Biochemist: The target is a histidine kinase from an Acidobacteriota bacterium, possibly just one domain of it: MHASEFDEAWDDDLASREREEQQLGEVILAAPIRDLEPPAAVRVPESATIESVIRLMLERGLGAVLVQRDGRTVGIFTERDVLRRVVSCAVAQDQPVSEVMTPDPDSLGPDDGVAFALNRMIVGGFRHIPIVDDEGEPVAMLSQRDVVAFIVSRMPKRILNLPPDPRLEARTPDGG

The starting minibinder is: HDDDDDDEIDEWFERIFQILRYLIYYFALIYMKNGDEEAKEIVEIAIDLKDVFFDLYLIMALLR

Computed backbone of the complex, before any changes:
């Protein structure tokens, strides 16, 4: 085989590997939200005090809760709402959480794609999305961190283990 | 030095995130109770640190 033909075959192999890695990432990101098994959404009544809700979130380690009126979700109250609407404002601890919640939160279904959820969170600037069933009943709370952990745990070991050398010869001596 | 080291790093970040969340809520409650401006500052710093550590975690995961 002439050296130039060998180099061409080698370049084709690298391009094929890059396409395979891209395709795997697309499959992982197309996974439905149900595959992440997000935890059940915790719900509080709209009349719950800000203090009691923050204590609940502290005790149970929650990043967000859903705020309900008459069995319907009317808002979401998040860790970031604590900064933005509680400590940055003059609010009394006995005020209802509905005064500081984010009203009418965006939502997704369990069959919606992980990539779509991540895009919604990034574009919308929020880190939690309620997951609702076909009847609109909240069945889970998805966090941006859950999405990232899902992706990281399922990606193959990173491409950065590839040597910078052409031909990937260094994989044998450097890979160890 | 492989998956076991990565698991230890992931657990370390998880502990950091849990501690920062605790600081956020605990000091928010203190601020609401008595207006302690140092408590409010701790909430602000803890949220900023949580964002920094989340970004650092992503970078380290991508470099594995």
């Amino acid at each position: 085989m002439h050296a130039s033909e060998f180099d061409e075959a080698w370049d084709d192999d690298l391009a094929s590997r890059e396409r395979e890695e891209q395709q795997l990432g697309e499959v992982i990101l197309a996974a439905p939200i149900r595959d992440l098994e997000p935890p059940a959404a915790v719900r509080v009544p709209e009349s719950a005090t800000i203090e009691s809700v923050i204590r609940l979130m502290l005790e149970r380690g929650l990043g967000a809760v859903l705020v309900q009126r008459d069995g319907r979700t009317v808002g979401i109250f998040t860790e970031r709402d604590v900064l933005r609407r509680v400590v940055s404002c003059a609010v009394a601890q006995d005020q209802p959480v509905s005064e500081v919640m984010t009203p009418d939160p965006d939502s997704l279904g369990p069959d919606d794609g992980v990539a779509f959820a991540l895009n919604r969170m990034i574009v919308g600037g929020f880190r939690h999305i309620p997951i609702v069933d076909d009847e609109g009943e909240p069945v889970a709370m998805l966090s941006q961190r859950d999405v990232v952990a899902f992706i990281v745990s399922r990606m193959p070991k990173r491409i950065l283990n590839l040597p910078p050398d052409p031909r990937l010869e260094a994989r044998t001596p450097d890979g160890g | 030095h492989d998956d076991d080291d990565d698991d230890e790093i992931d657990e370390w970040f998880e502990r950091i995130f849990q501690i920062l969340r605790y600081l956020i809520y605990y000091f928010a409650l203190i601020y609401m109770k008595n207006g302690d401006e140092e408590a409010k500052e701790i909430v602000e710093i803890a949220i900023d640190l949580k964002d920094v550590f989340f970004d650092l975690y992503l970078i380290m995961a991508l470099l594995r």

Structural biologist: All structures and binding effects here are computed, and none has been tested experimentally.

Biochemist: Should E14Q/Y25N/Y31F go into the affinity-maturation round?

Structural biologist: No; predicted binding falls sharply. In the binder's first helix, Tyr25 lies against target Ile54, Met57, Leu58, Glu79 and Val82 and hydrogen-bonds to the Leu62 backbone. The smaller Asn25 keeps only Ile54 and Leu58, probably leaving that largely hydrophobic patch underfilled. Gln14 also trades a salt bridge to target Arg145 for a hydrogen bond, while Phe31 retains target Val87.

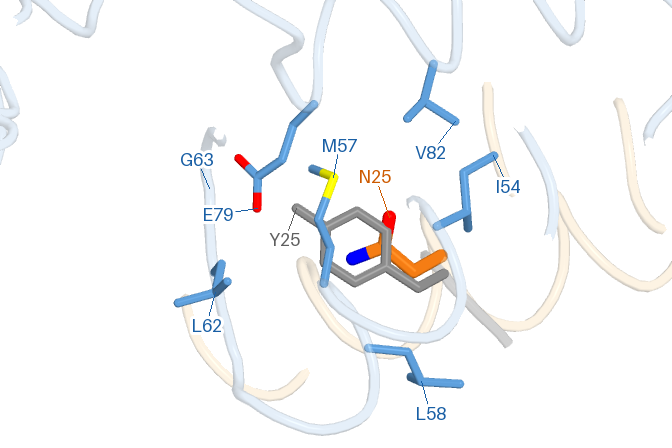
Y25N near target Ile54, Leu58 and Leu62, with the old side chain gray, the new one orange and target residues blue. These views use one predicted model apiece and draw its polar contacts as dashes; only those that persist from model to model count as bonds in the text.

Biochemist: What does A28H/K40Q/F54I do to binding?

Structural biologist: Decline, predicted to be steep, with no reliable pose. Binder Ala28 sits just within reach of target Val82 and Val87, so histidine may not fit. The edits also replace the side chains resting on target Val87 (Lys40) and on Arg145 and Val148 (Phe54).

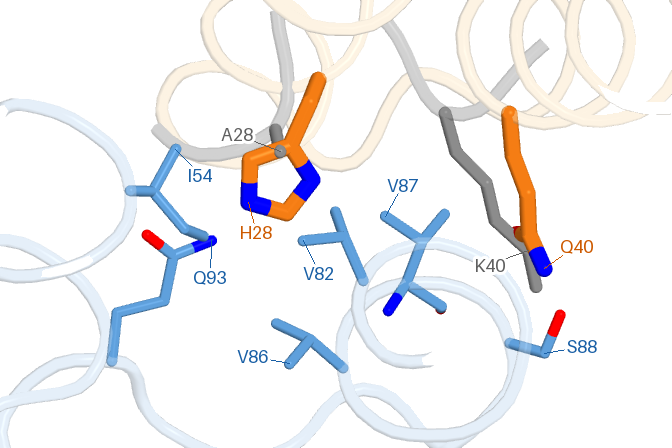
A28H and K40Q near target Val82, Val86 and Val87.

Biochemist: Sort Y26K/L58V: stronger binder, weaker binder or no change?

Structural biologist: Stronger, by prediction, and it becomes the baseline. Binder position 26 has no steady contact either way, and Val58, in the second helix, only grazes target Val148, where leucine packed. The contacts don't explain the gain.

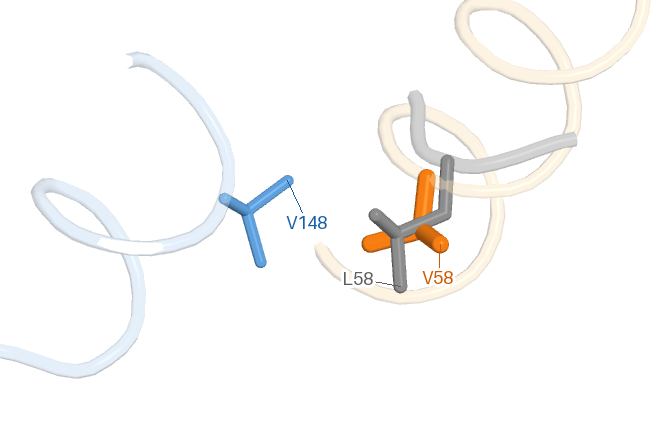
L58V beside target Val148.

Biochemist: Does M32I/I47F/F54Y help or hurt?

Structural biologist: Neither, in the model, so the baseline stays. Binder Ile32 keeps target Gln93 but exchanges Ile50 and Val86 for Glu51. Phe47 extends from target Leu83 to Glu79 and Arg80, and Tyr54 hydrogen-bonds to target Gln144 but leaves Arg127. Gains and losses may cancel.

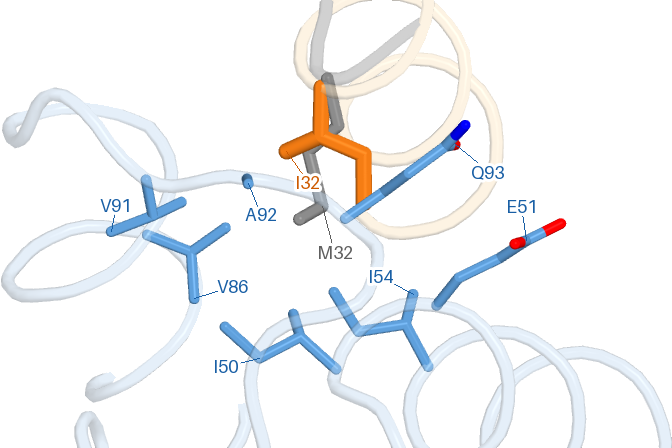
M32I near target Ile50, Glu51, Val86 and Gln93.

Biochemist: Does Y25L/K40L cost us any binding?

Structural biologist: Yes, a large predicted loss. Binder Leu40 still touches target Val87. Leu25 keeps target Ile54, Met57 and Leu58 but loses Glu79, Val82 and the backbone hydrogen bond, suggesting that hydrophobicity alone cannot replace tyrosine's reach.

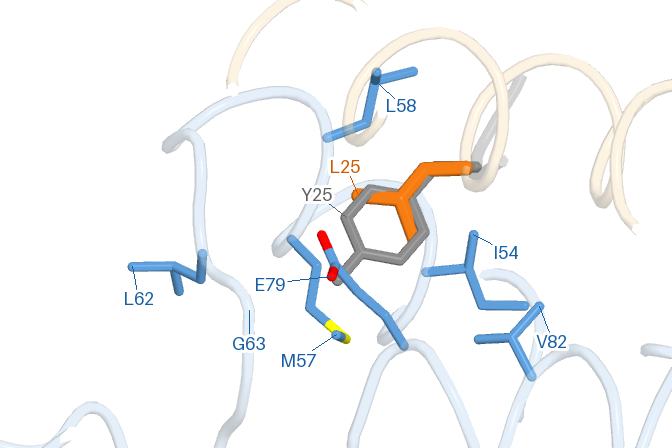
Y25L among target Ile54, Met57, Leu58 and Val82.

Biochemist: Is R21L/V43I/D51Y worth taking into affinity maturation?

Structural biologist: No; it is expected to bind far less well. Binder Arg21 hydrogen-bonds to the target's Gly61 backbone, lies along that loop and pairs with Glu79; leucine merely touches Glu79. Tyr51 gives up salt bridges to target Arg80 and Arg127, though it hydrogen-bonds to the latter. Ile43 stays on target Val87, so I suspect the lost polar contacts.

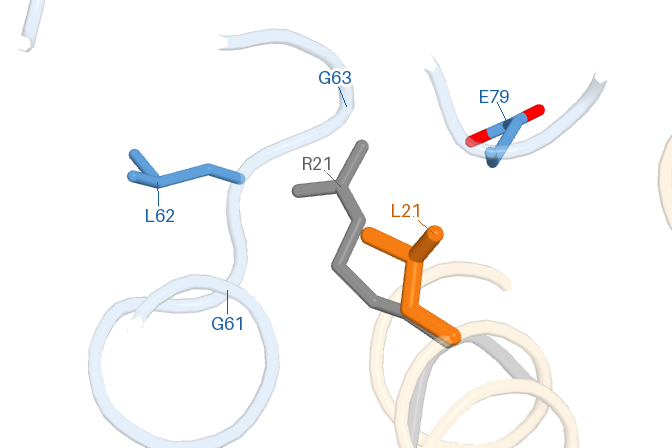
R21L near target Gly61, Leu62 and Glu79.

Biochemist: A verdict on A28R/M32L?

Structural biologist: Decline, a severe one in the prediction, leaving no trustworthy pose. Binder Met32 had contacted target Ile50, Val86 and Gln93, but leucine is a fairly conservative replacement. Crowding a long, charged arginine against the target's valines seems the likelier problem.

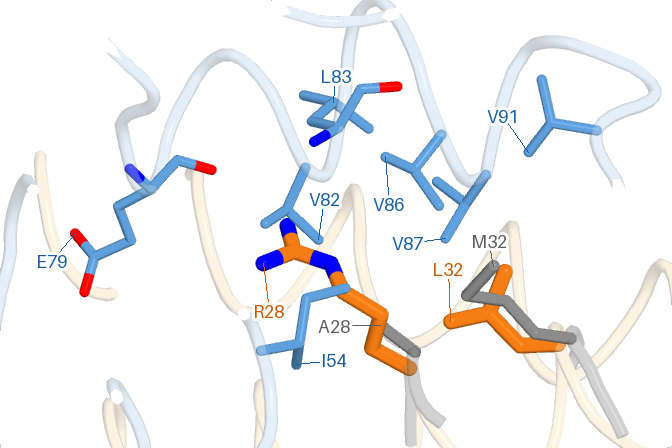
M32L and A28R laid onto the earlier design's pose, near target Val82, Val86 and Val87.

Biochemist: Which bin for R21A/R64I: stronger, weaker or unchanged?

Structural biologist: Much weaker, as modeled, and the binder cannot be placed with confidence. Its terminal Arg64 only brushed target Lys157, whereas alanine at 21 cannot supply the hydrogen bond to target Gly61 or the salt bridge to Glu79. That plausibly matters more.

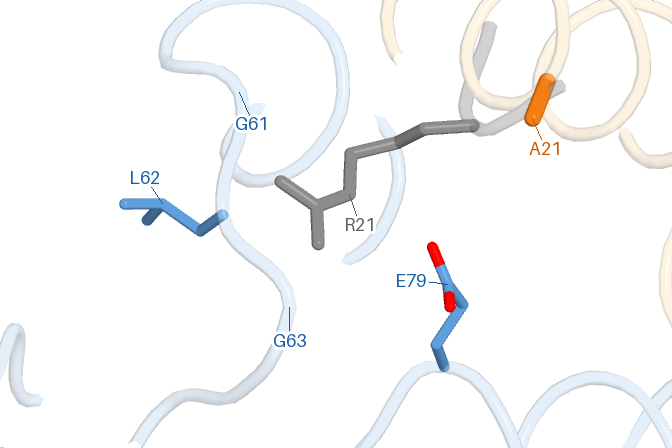
R21A laid onto the earlier design's pose, near target Gly61 and Glu79.

Biochemist: Does R21K/Y22I help or hurt?

Structural biologist: Neither; predicted binding is about level, and we keep the baseline. Binder Ile22 still meets target Leu58. Lys21 loses the Glu79 salt bridge but retains the hydrogen bond and packing at the target's Gly61–Leu62 loop. Holding that loop may therefore count for more than the ion pair.

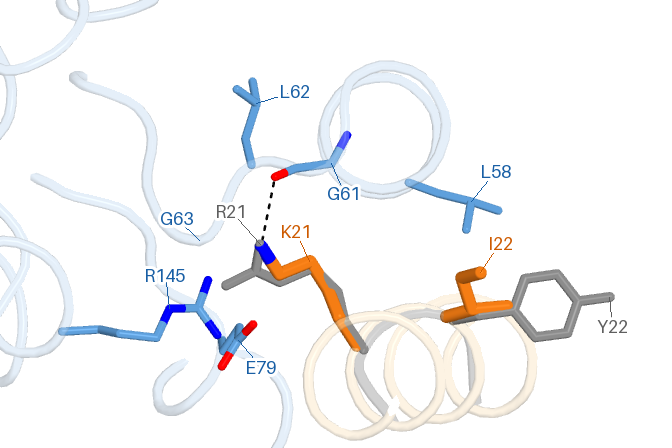
R21K and Y22I near target Leu58, Gly61, Leu62 and Glu79.

Biochemist: Is there a binding cost to D3Q/L29D?

Structural biologist: Yes, the model loses binding. Binder position 3 has no stable contact before or after. Leu29 covered target Glu51, Ile54 and Arg55; aspartate forms a salt bridge with Arg55 but abandons the packing and faces Glu51's like charge. That looks like a poor trade.

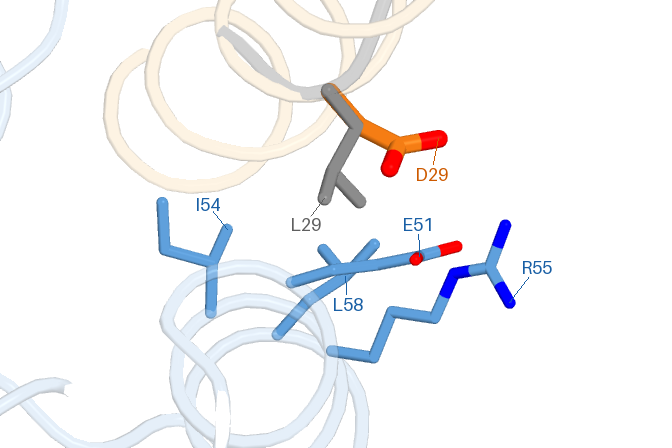
L29D near target Glu51, Ile54 and Arg55.

Biochemist: Should Y22R/Y31L/D51S go forward to maturation?

Structural biologist: No; it is predicted to weaken binding. Binder Arg22 and Leu31 keep their contacts with target Leu58 and Val87, respectively. The clearest change is at 51, where short, neutral serine cannot replace aspartate's salt bridges to target Arg80 and Arg127.

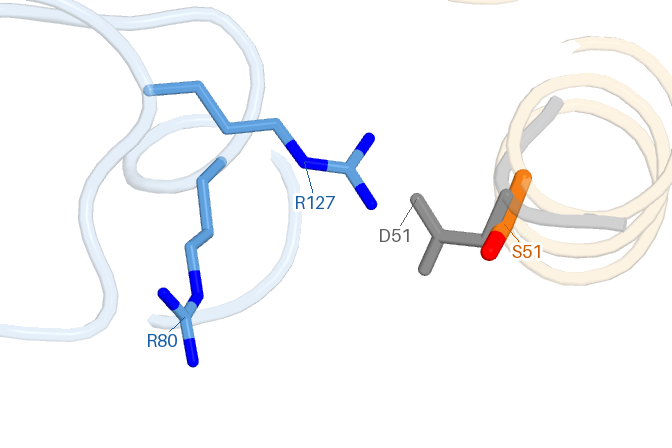
D51S near target Arg80 and Arg127.

Biochemist: Describe L29D/M32L/K50S.

Structural biologist: Decline, computed to be large, with no dependable pose. Besides altering position 32, it removes binder Leu29's packing and Lys50's salt bridge to target Glu79. The two losses may compound, but they can't be separated here.

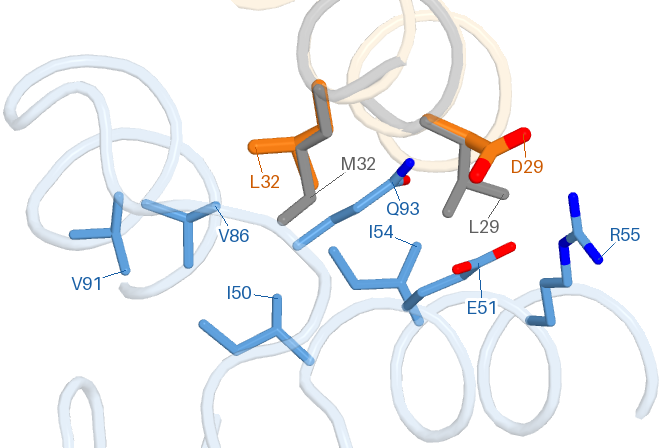
M32L and L29D near target Glu51, Ile54, Arg55 and Val86.

Biochemist: Is R21I/L62H stronger, weaker or unchanged?

Structural biologist: Far weaker, by prediction. Binder His62 loses only a marginal contact with target Leu160. Ile21 lets go of the target's Gly61 loop and hardly reaches Glu79 or Arg145. Like leucine and alanine, it has no side-chain hydrogen-bond donor, which may be their shared problem.

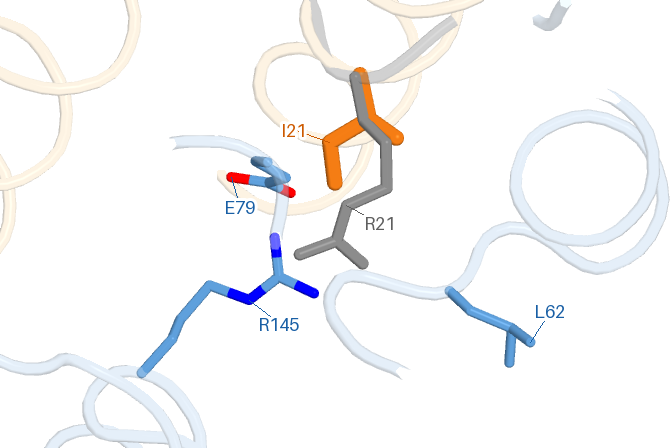
R21I near target Leu62, Glu79 and Arg145, with the old binder laid onto the new pose.

Biochemist: Does F17Y/Y25F help or hurt?

Structural biologist: It hurts modeled binding. Binder Tyr17 still rests on target Arg145. Phe25 preserves tyrosine's packing but lacks the hydroxyl that bonds to the target's Leu62 backbone. The drop is milder than in the asparagine and leucine designs, suggesting that ring and hydroxyl both contribute, though each design carries other edits.

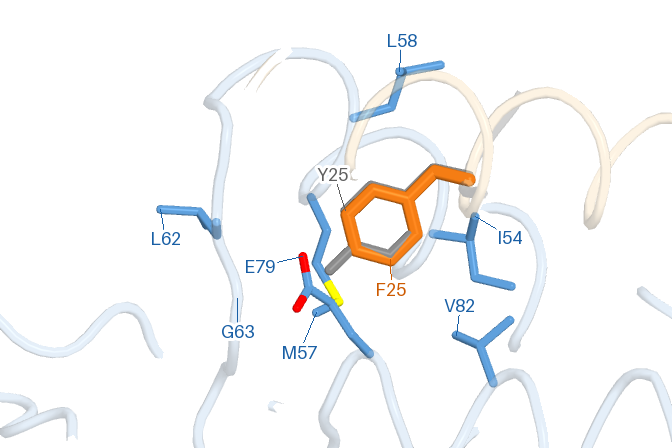
Y25F among target Ile54, Met57, Leu62 and Val82.

Biochemist: Does F17D/F54S cost us anything?

Structural biologist: Yes, predicted binding drops. Both binder rings lay against target Arg145, with Phe54 also covering Arg127 and Gln144. Asp17 finds no steady partner despite its complementary charge, and Ser54 scarcely reaches Arg127. This patch seems to favor broad side chains that can lie along arginine.

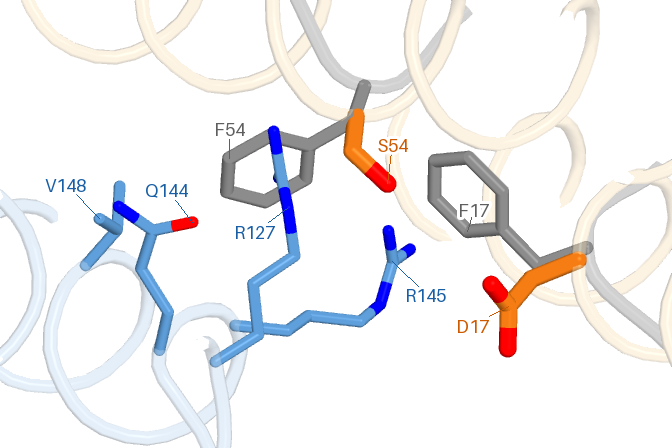
F54S and F17D near target Arg127, Gln144 and Arg145.

Biochemist: Should D3S/M32L/I47Y enter affinity maturation?

Structural biologist: Yes; it is predicted to boost binding and becomes the baseline. Binder Ser3 just grazes target Lys157, and Leu32 keeps target Val86 and Gln93 but loses Ile50. Tyr47 spans target Glu79, Arg80 and Leu83, where isoleucine met only Leu83. That wider coverage may help, but Phe47 made the same contacts in a design with no net gain, so no single edit earns the credit.

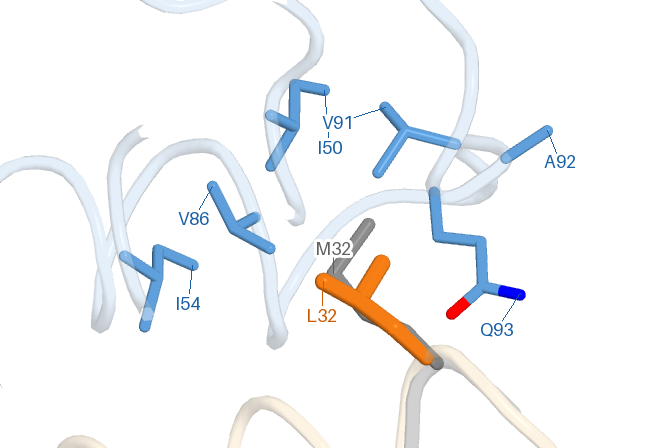
M32L near target Ile50, Val86 and Gln93.

Biochemist: Which design is best overall?

Structural biologist: That one, carrying D3S/Y26K/M32L/I47Y/L58V. It is predicted to bind better than the start, with a confidently modeled interface: HDSDDDDEIDEWFERIFQILRYLIYKFALIYLKNGDEEAKEIVEIAYDLKDVFFDLYVIMALLR

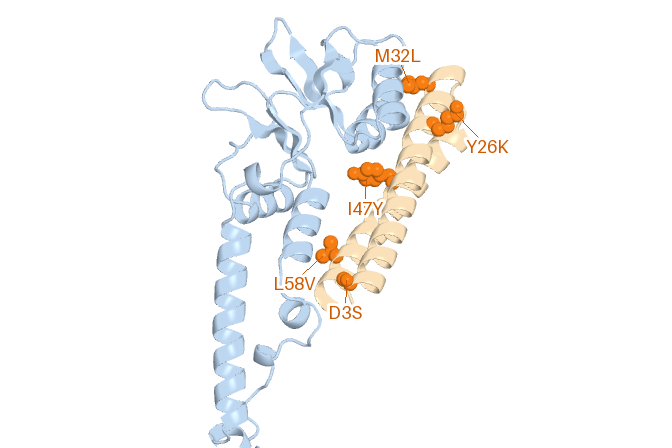
The final complex, with the target pale blue, the binder pale orange and side chains that differ from the start as orange spheres.

Biochemist: So what does this target want from a binder?

Structural biologist: On the binder's first helix, the predictions favor tyrosine at 25, covering the target's Ile54–Met57–Leu58 patch and bonding to the Leu62 backbone. They favor a long, positive hydrogen-bond donor at 21 for target Gly61, a small residue at 28, and hydrophobic side chains at 29 and 32.

On the second helix, they favor keeping Lys50 opposite target Glu79 and Asp51 opposite Arg127, and they accommodate an aromatic at 47 over target Leu83. Rings at binder positions 17 and 54 suit the target's Arg145 region.

They disfavor shrinking 25 or removing its hydroxyl, aliphatic residues at 21, bulk at 28, aspartate at 29, and small polar replacements for the two rings. Since every design combines edits, these preferences remain inferences.